User: The surface to be covered is a mostly polar patch of loops and strands on a domain of the cation-independent mannose-6-phosphate receptor (UniProt P08169). The binder is an antibody Fv, numbered sequentially along each chain.

Target: LLCGVSDGKQRFDLSALARHSELEQNWEAVDGSQREAEKKHFFINICHRVLQTGQARGCPEDAAVCAVDKNGSKNLGRFISSPTREKGNIQLSYSDGDECGGGQKIITNITLMCKPGDLESAPVLTTSRADGCFYEFEWRTAAACVL

Starting design: VH: QVQLVQSGAEVKKPGASVKVSCKAFGYTFTDYYLHWVRQAPGQGLEWVGWINPNSGGTNYAQKFKGRVTMTRDTSISTAYMELSRLRSDDTAVYYCARDEGYDYGFFDYWGQGTMVTVSS VL: DIQMTQSPSSVSASVGDRVTIACRASRSIRSYLNWYQQRPGKAPQLLIYAASSLQSGVPSRFSGSGSGTDFTLTINSLQPEDFATYYCQQDYRIPYTFGGGTKLEIK

Structure prediction before any mutation:
Amino acid sequence: LLCGVSDGKQRFDLSALARHSELEQNWEAVDGSQREAEKKHFFINICHRVLQTGQARGCPEDAAVCAVDKNGSKNLGRFISSPTREKGNIQLSYSDGDECGGGQKIITNITLMCKPGDLESAPVLTTSRADGCFYEFEWRTAAACVL
Amino acid sequence: QVQLVQSGAEVKKPGASVKVSCKAFGYTFTDYYLHWVRQAPGQGLEWVGWINPNSGGTNYAQKFKGRVTMTRDTSISTAYMELSRLRSDDTAVYYCARDEGYDYGFFDYWGQGTMVTVSS
Amino acid sequence: DIQMTQSPSSVSASVGDRVTIACRASRSIRSYLNWYQQRPGKAPQLLIYAASSLQSGVPSRFSGSGSGTDFTLTINSLQPEDFATYYCQQDYRIPYTFGGGTKLEIK
């Protein structure tokens, strides 16, 4: 598996976003659009499983994205495919997450867009499908810029 | 067929603002970054900045930060560049140009240019 | 910022001649170098991207070479329509920067 993509004329490398050490922190997002009693926290890693630290300690070992609420944790997808170029952006598709009904397993897509000079940004949840089977994040970051 | 069509020439006084438009045809507007590049009379080319039409995100060359604003209206496939507090050395032809798929790159299609003249 | 230095600033040549134009970057830009042609009163047009890749519709008499800091545009067997100004441009890092241009004039 690669943590980058090349389209023949441009090269991209997302490895600066990867978190490998227990001394580092997962990337985080919160679904602030929920008005119900339970909010979800998302722990995200790039090209690597989430670090099982802090509130992510109970996350499945192979999850690359993990959702946590008061009821526990869910695997929202594994790093089993390399990133791709998708219509001017970089897409990382994490698949084979927890079962979510009808024989389906959860998939999470992360769309990464170049934002030069900004390695301090965070992913933002943009889609949470009502059946719980599909999640999308957008992320503007210098790590998504061409090498 | 890809085409970028810009608004007409403008004459402005120092201290005023100008807003140039760039309407895109023949492709999915939100899939490609648009850049603005200017050329003073008899001079070379200078990059002003870009906009991501999908998100509205922008990046400006340092010398224009604080005076330039790039926006877009995705419903009419149109990008805008507004330059404020104009000076005589802002006199130039302003081009919009399409980046072929990623935030940085080569400019494969260009608008026809908009002459902005700043004079007292 | 990465400075792009073109040479010569102008060149006088005849139809049928071979012309080379140089572009030097102030630091390595690998192969992230593009070439444009600009005819008087017109917008620039892309000729070469990624140092050596010919844009669709551009005649094969145009070629580009180089990597790192030193790049060359070559025009074989000049045609009347090739008399224009040529710009190199780096797309390695923002701000994108252009060379000062090379004006190709008829002798």

How is it judged?

Expert: Every structure and every verdict on binding comes from computation, and none from measurement. The starting design has no reliable placement on the target.

User: What do heavy D103S, light R30S and light D91S do?

Expert: The mutant fares just as poorly in the prediction. Serines replace charges in CDR-H3, CDR-L1 and CDR-L3, but no dependable interface appears, so the start is kept.

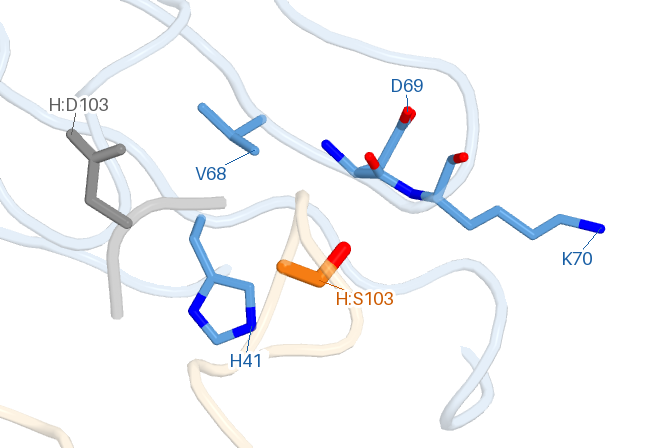
Heavy D103S near target H41, V68, D69 and K70, with the old binder overlaid on the new pose (old side chain gray, new orange, target blue). Only one of the repeated predictions is pictured each time, with dashes for its possible hydrogen bonds; the text follows the consensus of the predictions, so the two can differ.

User: And heavy W50I, heavy Y104F and light I94M?

Expert: The score again favors neither. Exchanging hydrophobic side chains in CDR-H2, CDR-H3 and CDR-L3 leaves the placement uncertain, and the start stays.

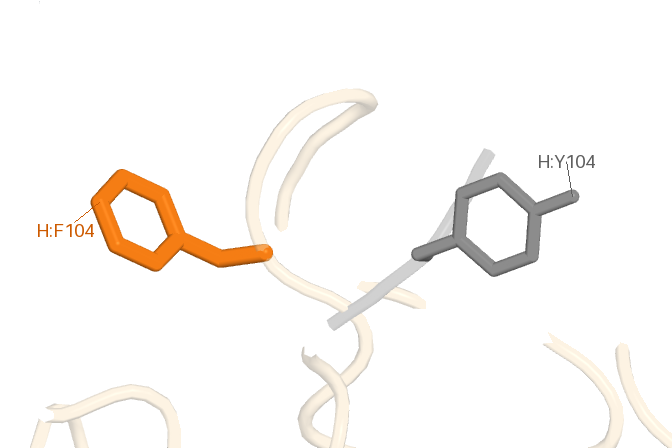
Heavy Y104F in overlay, with no target residue close enough to draw.

User: What about heavy D31Q with heavy Y102F?

Expert: This mutant ties with the start. CDR-H1 loses a charge and CDR-H3 a hydroxyl, with no trustworthy contacts before or after. Neither change is kept.

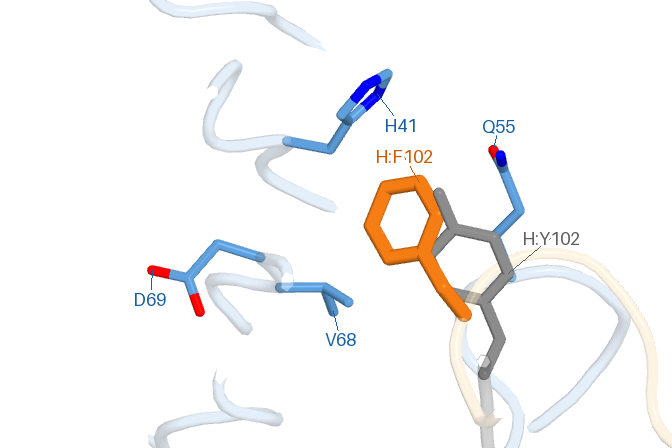
Heavy Y102F in overlay, near target H41, Q55, V68 and D69.

User: How do heavy G57R, light R27Q and light D91S fare?

Expert: They bring a large predicted gain and make the best design so far. A defined interface appears: heavy R57 in CDR-H2 forms a salt bridge with target D98, light Q27 in CDR-L1 grazes target E22, and the backbone of light S91 hydrogen-bonds to target R57. The new charge pair plausibly anchors the binder, but no change is isolated, and light D91S did not help with its earlier partners.

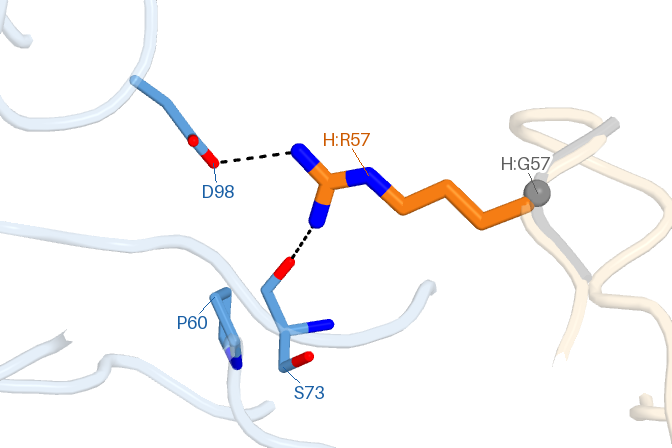
Heavy G57R in overlay, near target P60, S73 and D98.

User: From there, what does light R30H do?

Expert: It comes out behind in the prediction and is dropped. The arginine lies against target Q25 and hydrogen-bonds to it, while histidine only brushes it, probably for lack of reach. Hydrogen bonds to target E22, Q55 and N71 also vanish, despite new packing elsewhere.

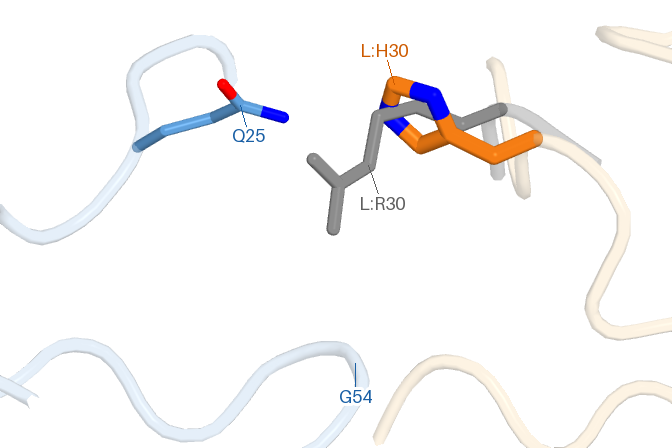
Light R30H near target Q25 and G54.

User: And heavy N59Y with heavy G101W?

Expert: The mutant is far inferior by the score. Heavy N59 in CDR-H2 has no steady contact and heavy G101 in CDR-H3 only grazes target R57, yet aromatics at both leave no reliable pose. The added bulk may not fit this design.

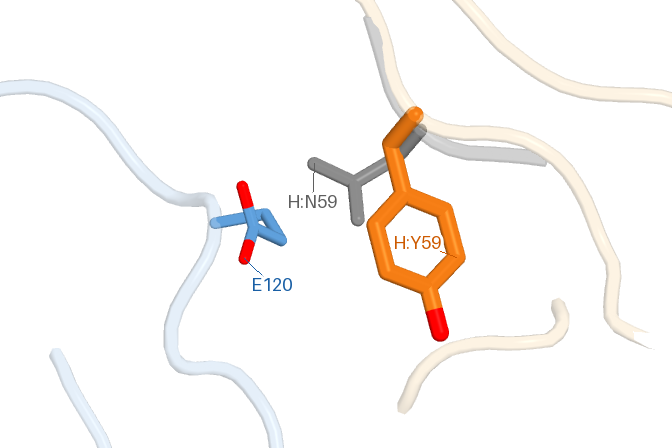
Heavy N59Y in overlay, near target E120.

User: What happens with heavy R57G, heavy D103S and light R30S?

Expert: A large predicted loss follows. The outgoing side chains supply a salt bridge to target D98 and hydrogen bonds to target Q55 and Q25, respectively. Without them the placement becomes uncertain, though the blame cannot be divided.

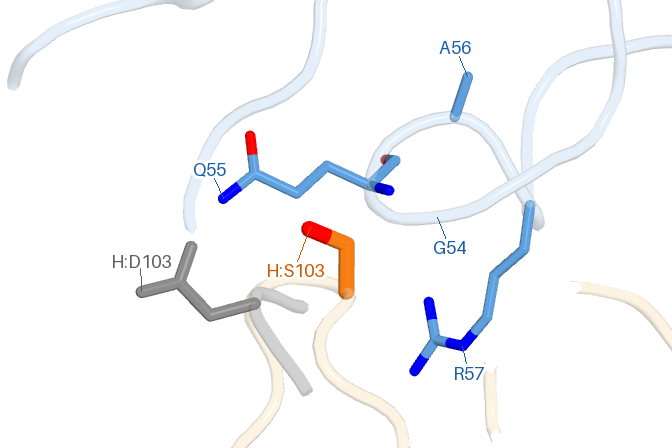
Heavy D103S near target G54, Q55, A56 and R57.

User: Suppose heavy R57G and heavy D103S come with light R30Y?

Expert: That also falls far behind the best design so far. The same polar side chains are removed, and with tyrosine in CDR-L1 there is still no dependable interface.

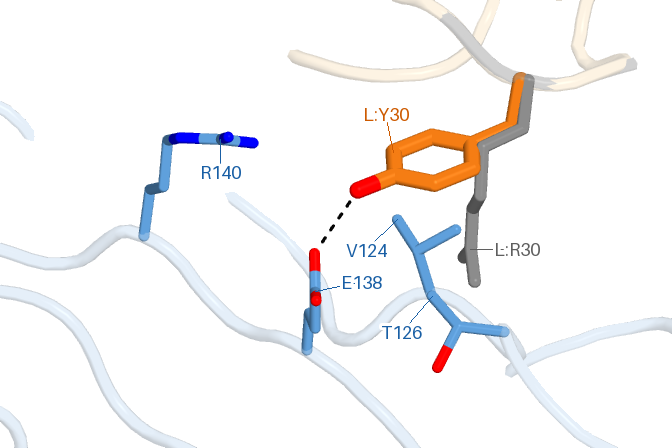
Light R30Y in overlay, near target V124, T126, E138 and R140.

User: What about heavy N59R with heavy G101W?

Expert: The predicted loss is large, and the pair is discarded. Residues with little or no contact again become bulky, and the pose turns unreliable, leaving no contacts to show why.

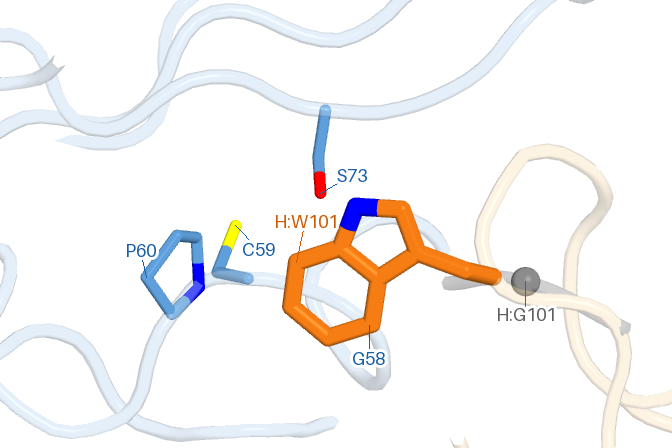
Heavy G101W in overlay, near target G58, C59, P60 and S73.

User: And heavy D99E alone?

Expert: It comes out slightly ahead in the prediction and is carried forward. The aspartate in CDR-H3 has no lasting target contact, whereas glutamate forms a salt bridge with target R57. The extra methylene probably brings the same charge within reach.

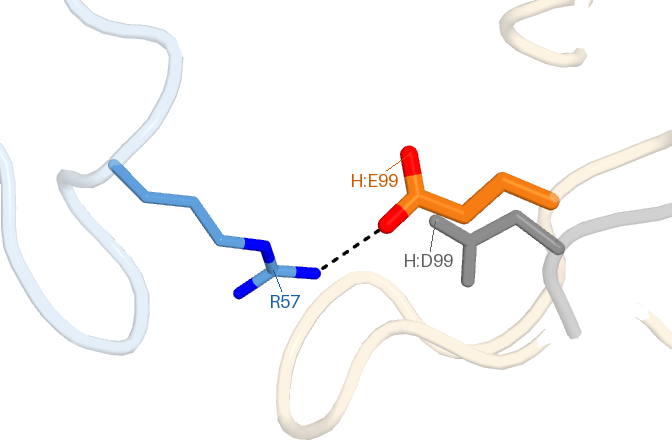
Heavy D99E near target R57.

User: How about heavy E99D, heavy D103S and light R30S?

Expert: By the score, this is far inferior, so heavy E99 stays. The mutant gives up that salt bridge, heavy D103's hydrogen bond and packing with target Q55, and light R30's now faint contact with target Q25. No credible pose remains.

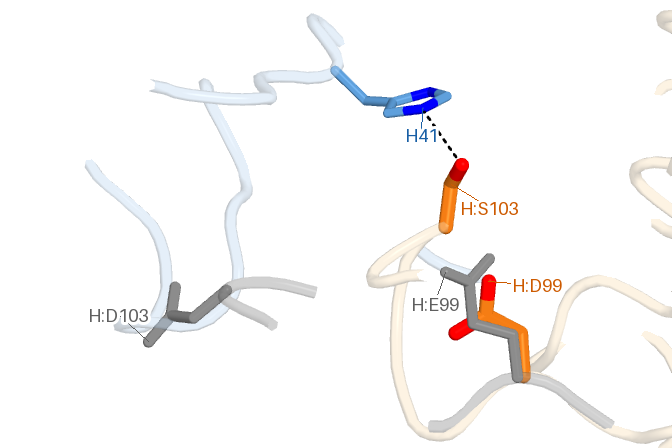
Heavy D103S and E99D in overlay, with target H41.

User: What does heavy G101W do by itself?

Expert: It gives a slight predicted gain and joins the best design so far. Where glycine only skims target R57, tryptophan rests against target R57 and G58 and hydrogen-bonds to that arginine through its own backbone. Heavy Y102 gains a hydrogen bond to target H41, while heavy D103 loses its bond to target Q55. Earlier mutants with this tryptophan carry heavy D99 and a change at heavy 59, so its value seems to depend on context.

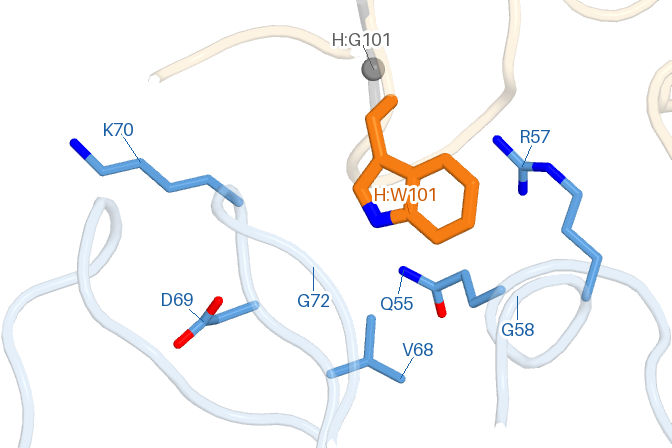
Heavy G101W near target R57, G58, V68 and G72.

User: And heavy N59R with light Y92W?

Expert: The mutant is slightly superior by the score, and both changes are kept. Unlike the asparagine, heavy R59 reaches the target, forming a salt bridge with E61 and hydrogen bonds to Q52 and the C59 backbone. Light W92 in CDR-L3 retains the tyrosine's packing against target T53 and G54 and its backbone bond with G54, but loses the hydrogen bond to target E22's backbone.

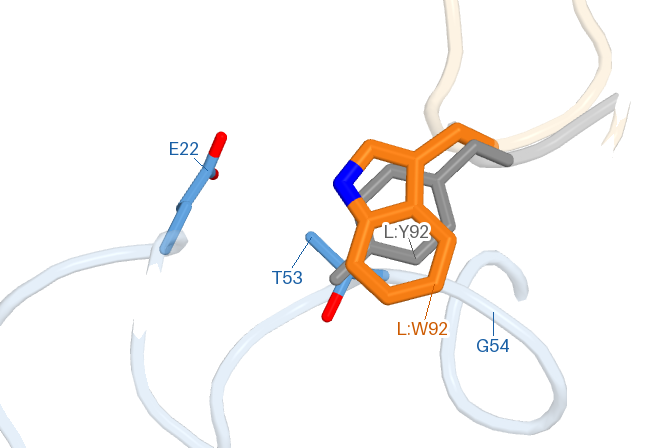
Light Y92W near target E22, T53 and G54.

User: What about heavy D103S with light W92Y?

Expert: The prediction is about level, so neither is adopted. Heavy S103 keeps the backbone hydrogen bond to target R57 and adds another to target Q55, while light Y92 regains the bond to target E22. Backbone bonding needs no carboxylate, which may explain why serine serves here.

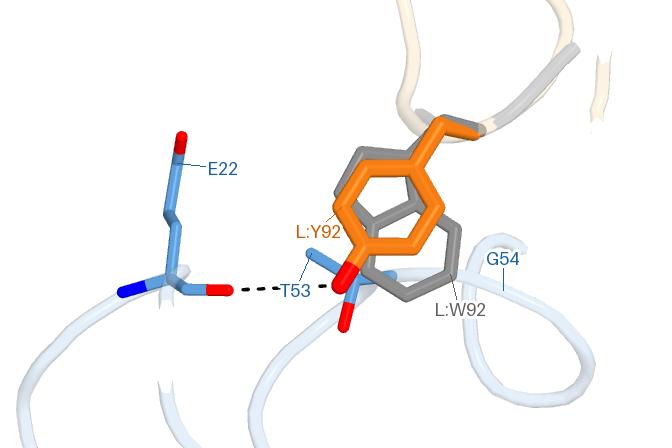
Light W92Y near target E22, T53 and G54.

User: And light W92Y alone?

Expert: It is roughly even by the score, and tryptophan stays. Either ring lies against target T53 and G54, suggesting that heavy N59R supplies the earlier slight gain. This mutant also differs from the discarded heavy N59R and G101W mutant only by heavy D99E, so the glutamate appears to make that pair workable.

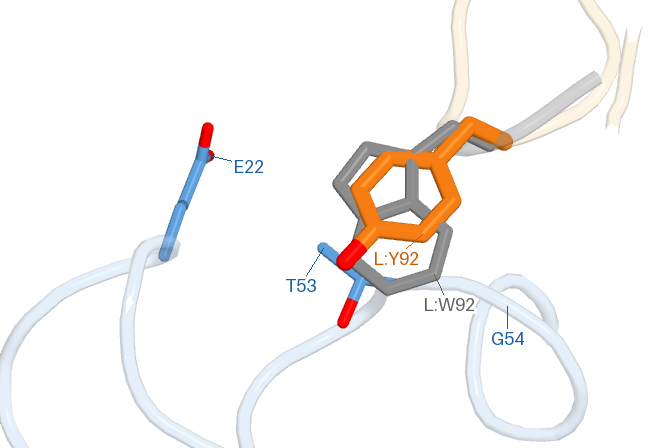
Light W92Y beside target E22, T53 and G54.

User: What does light R93Y do?

Expert: It brings a predicted loss and is not kept. Tyrosine at this CDR-L3 position touches target E22 and Q52 but cannot reproduce arginine's salt bridge with E22. Heavy R59 also loses its bonds to target Q52, C59 and E61, so the cost may extend beyond the missing charge.

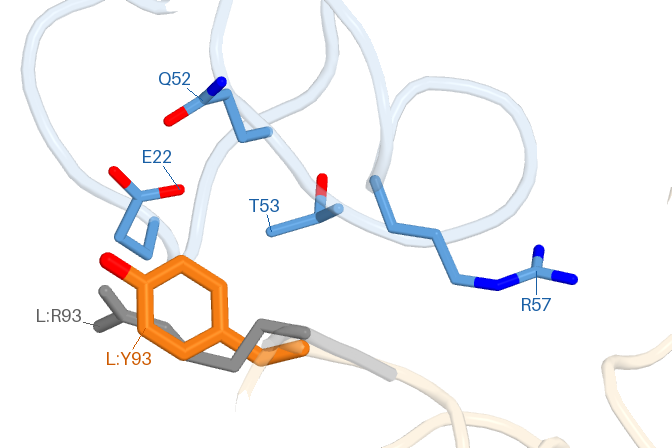
Light R93Y near target E22, Q52, T53 and R57.

User: How about light R24Q?

Expert: The prediction hardly moves, and the arginine stays. Neither residue at this CDR-L1 position contacts the target steadily. Contacts shift elsewhere, with heavy R59 losing target Q52 and E61, but to no clear net effect.

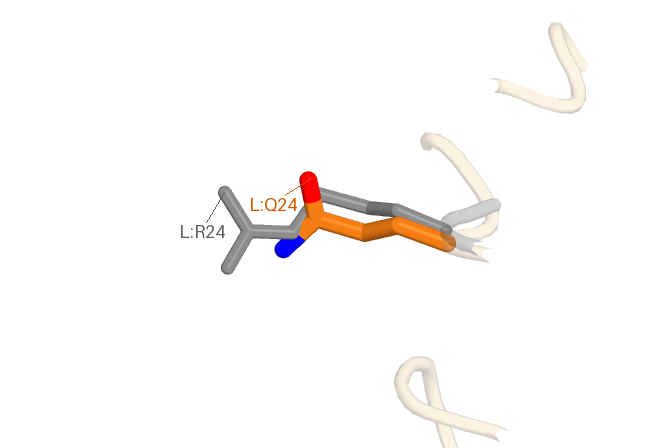
Light R24Q, with no target residue close enough to draw.

User: And heavy K65Q with heavy D103S?

Expert: The mutant comes out about even and is not adopted. Heavy 65 is a framework position with no steady target contact either way. Heavy S103 again preserves the backbone bond to target R57 and adds another to target Q55.

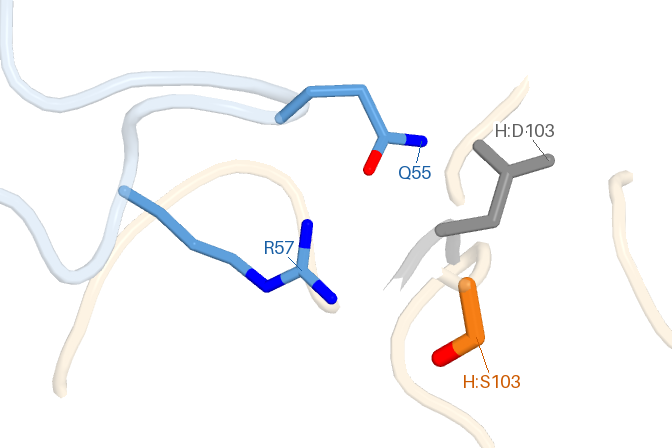
Heavy D103S near target Q55 and R57.

User: Which design is best overall?

Expert: It carries heavy G57R, N59R, D99E and G101W with light R27Q, D91S and Y92W. It comes out far ahead of the start in the prediction, with a moderately confident interface.

Final design: VH: QVQLVQSGAEVKKPGASVKVSCKAFGYTFTDYYLHWVRQAPGQGLEWVGWINPNSGRTRYAQKFKGRVTMTRDTSISTAYMELSRLRSDDTAVYYCAREEWYDYGFFDYWGQGTMVTVSS VL: DIQMTQSPSSVSASVGDRVTIACRASQSIRSYLNWYQQRPGKAPQLLIYAASSLQSGVPSRFSGSGSGTDFTLTINSLQPEDFATYYCQQSWRIPYTFGGGTKLEIK

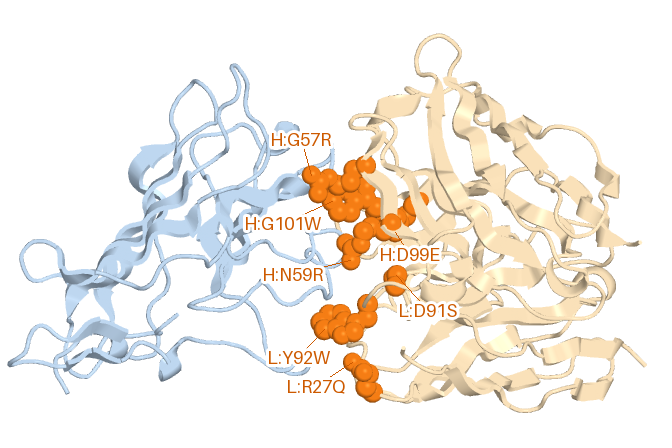
The final complex, with the target pale blue, the binder pale orange and side chains that differ from the start as orange spheres.

User: What does this target want from a binder?

Expert: The predictions favor surrounding target R57 with a long acidic side chain at heavy 99, tyrosine at light 96, and backbone hydrogen bonds from heavy 101, heavy 103 and light 91. They favor arginines at heavy 57, heavy 59 and light 93, facing target D98, E61 and E22, respectively, with the most direct evidence at light 93.

Aromatics supply the modelled packing: heavy W101 against target V68 and G72, heavy Y102 against target H41 and V68 through K70, and either tryptophan or tyrosine at light 92 over target T53 and G54. Serine is tolerated at heavy 103 in the final interface.

The predictions disfavor histidine for the arginine at light 30, tyrosine at light 93, stripping several polar contacts at once, and enlarging both heavy 59 and heavy 101 without glutamate at heavy 99.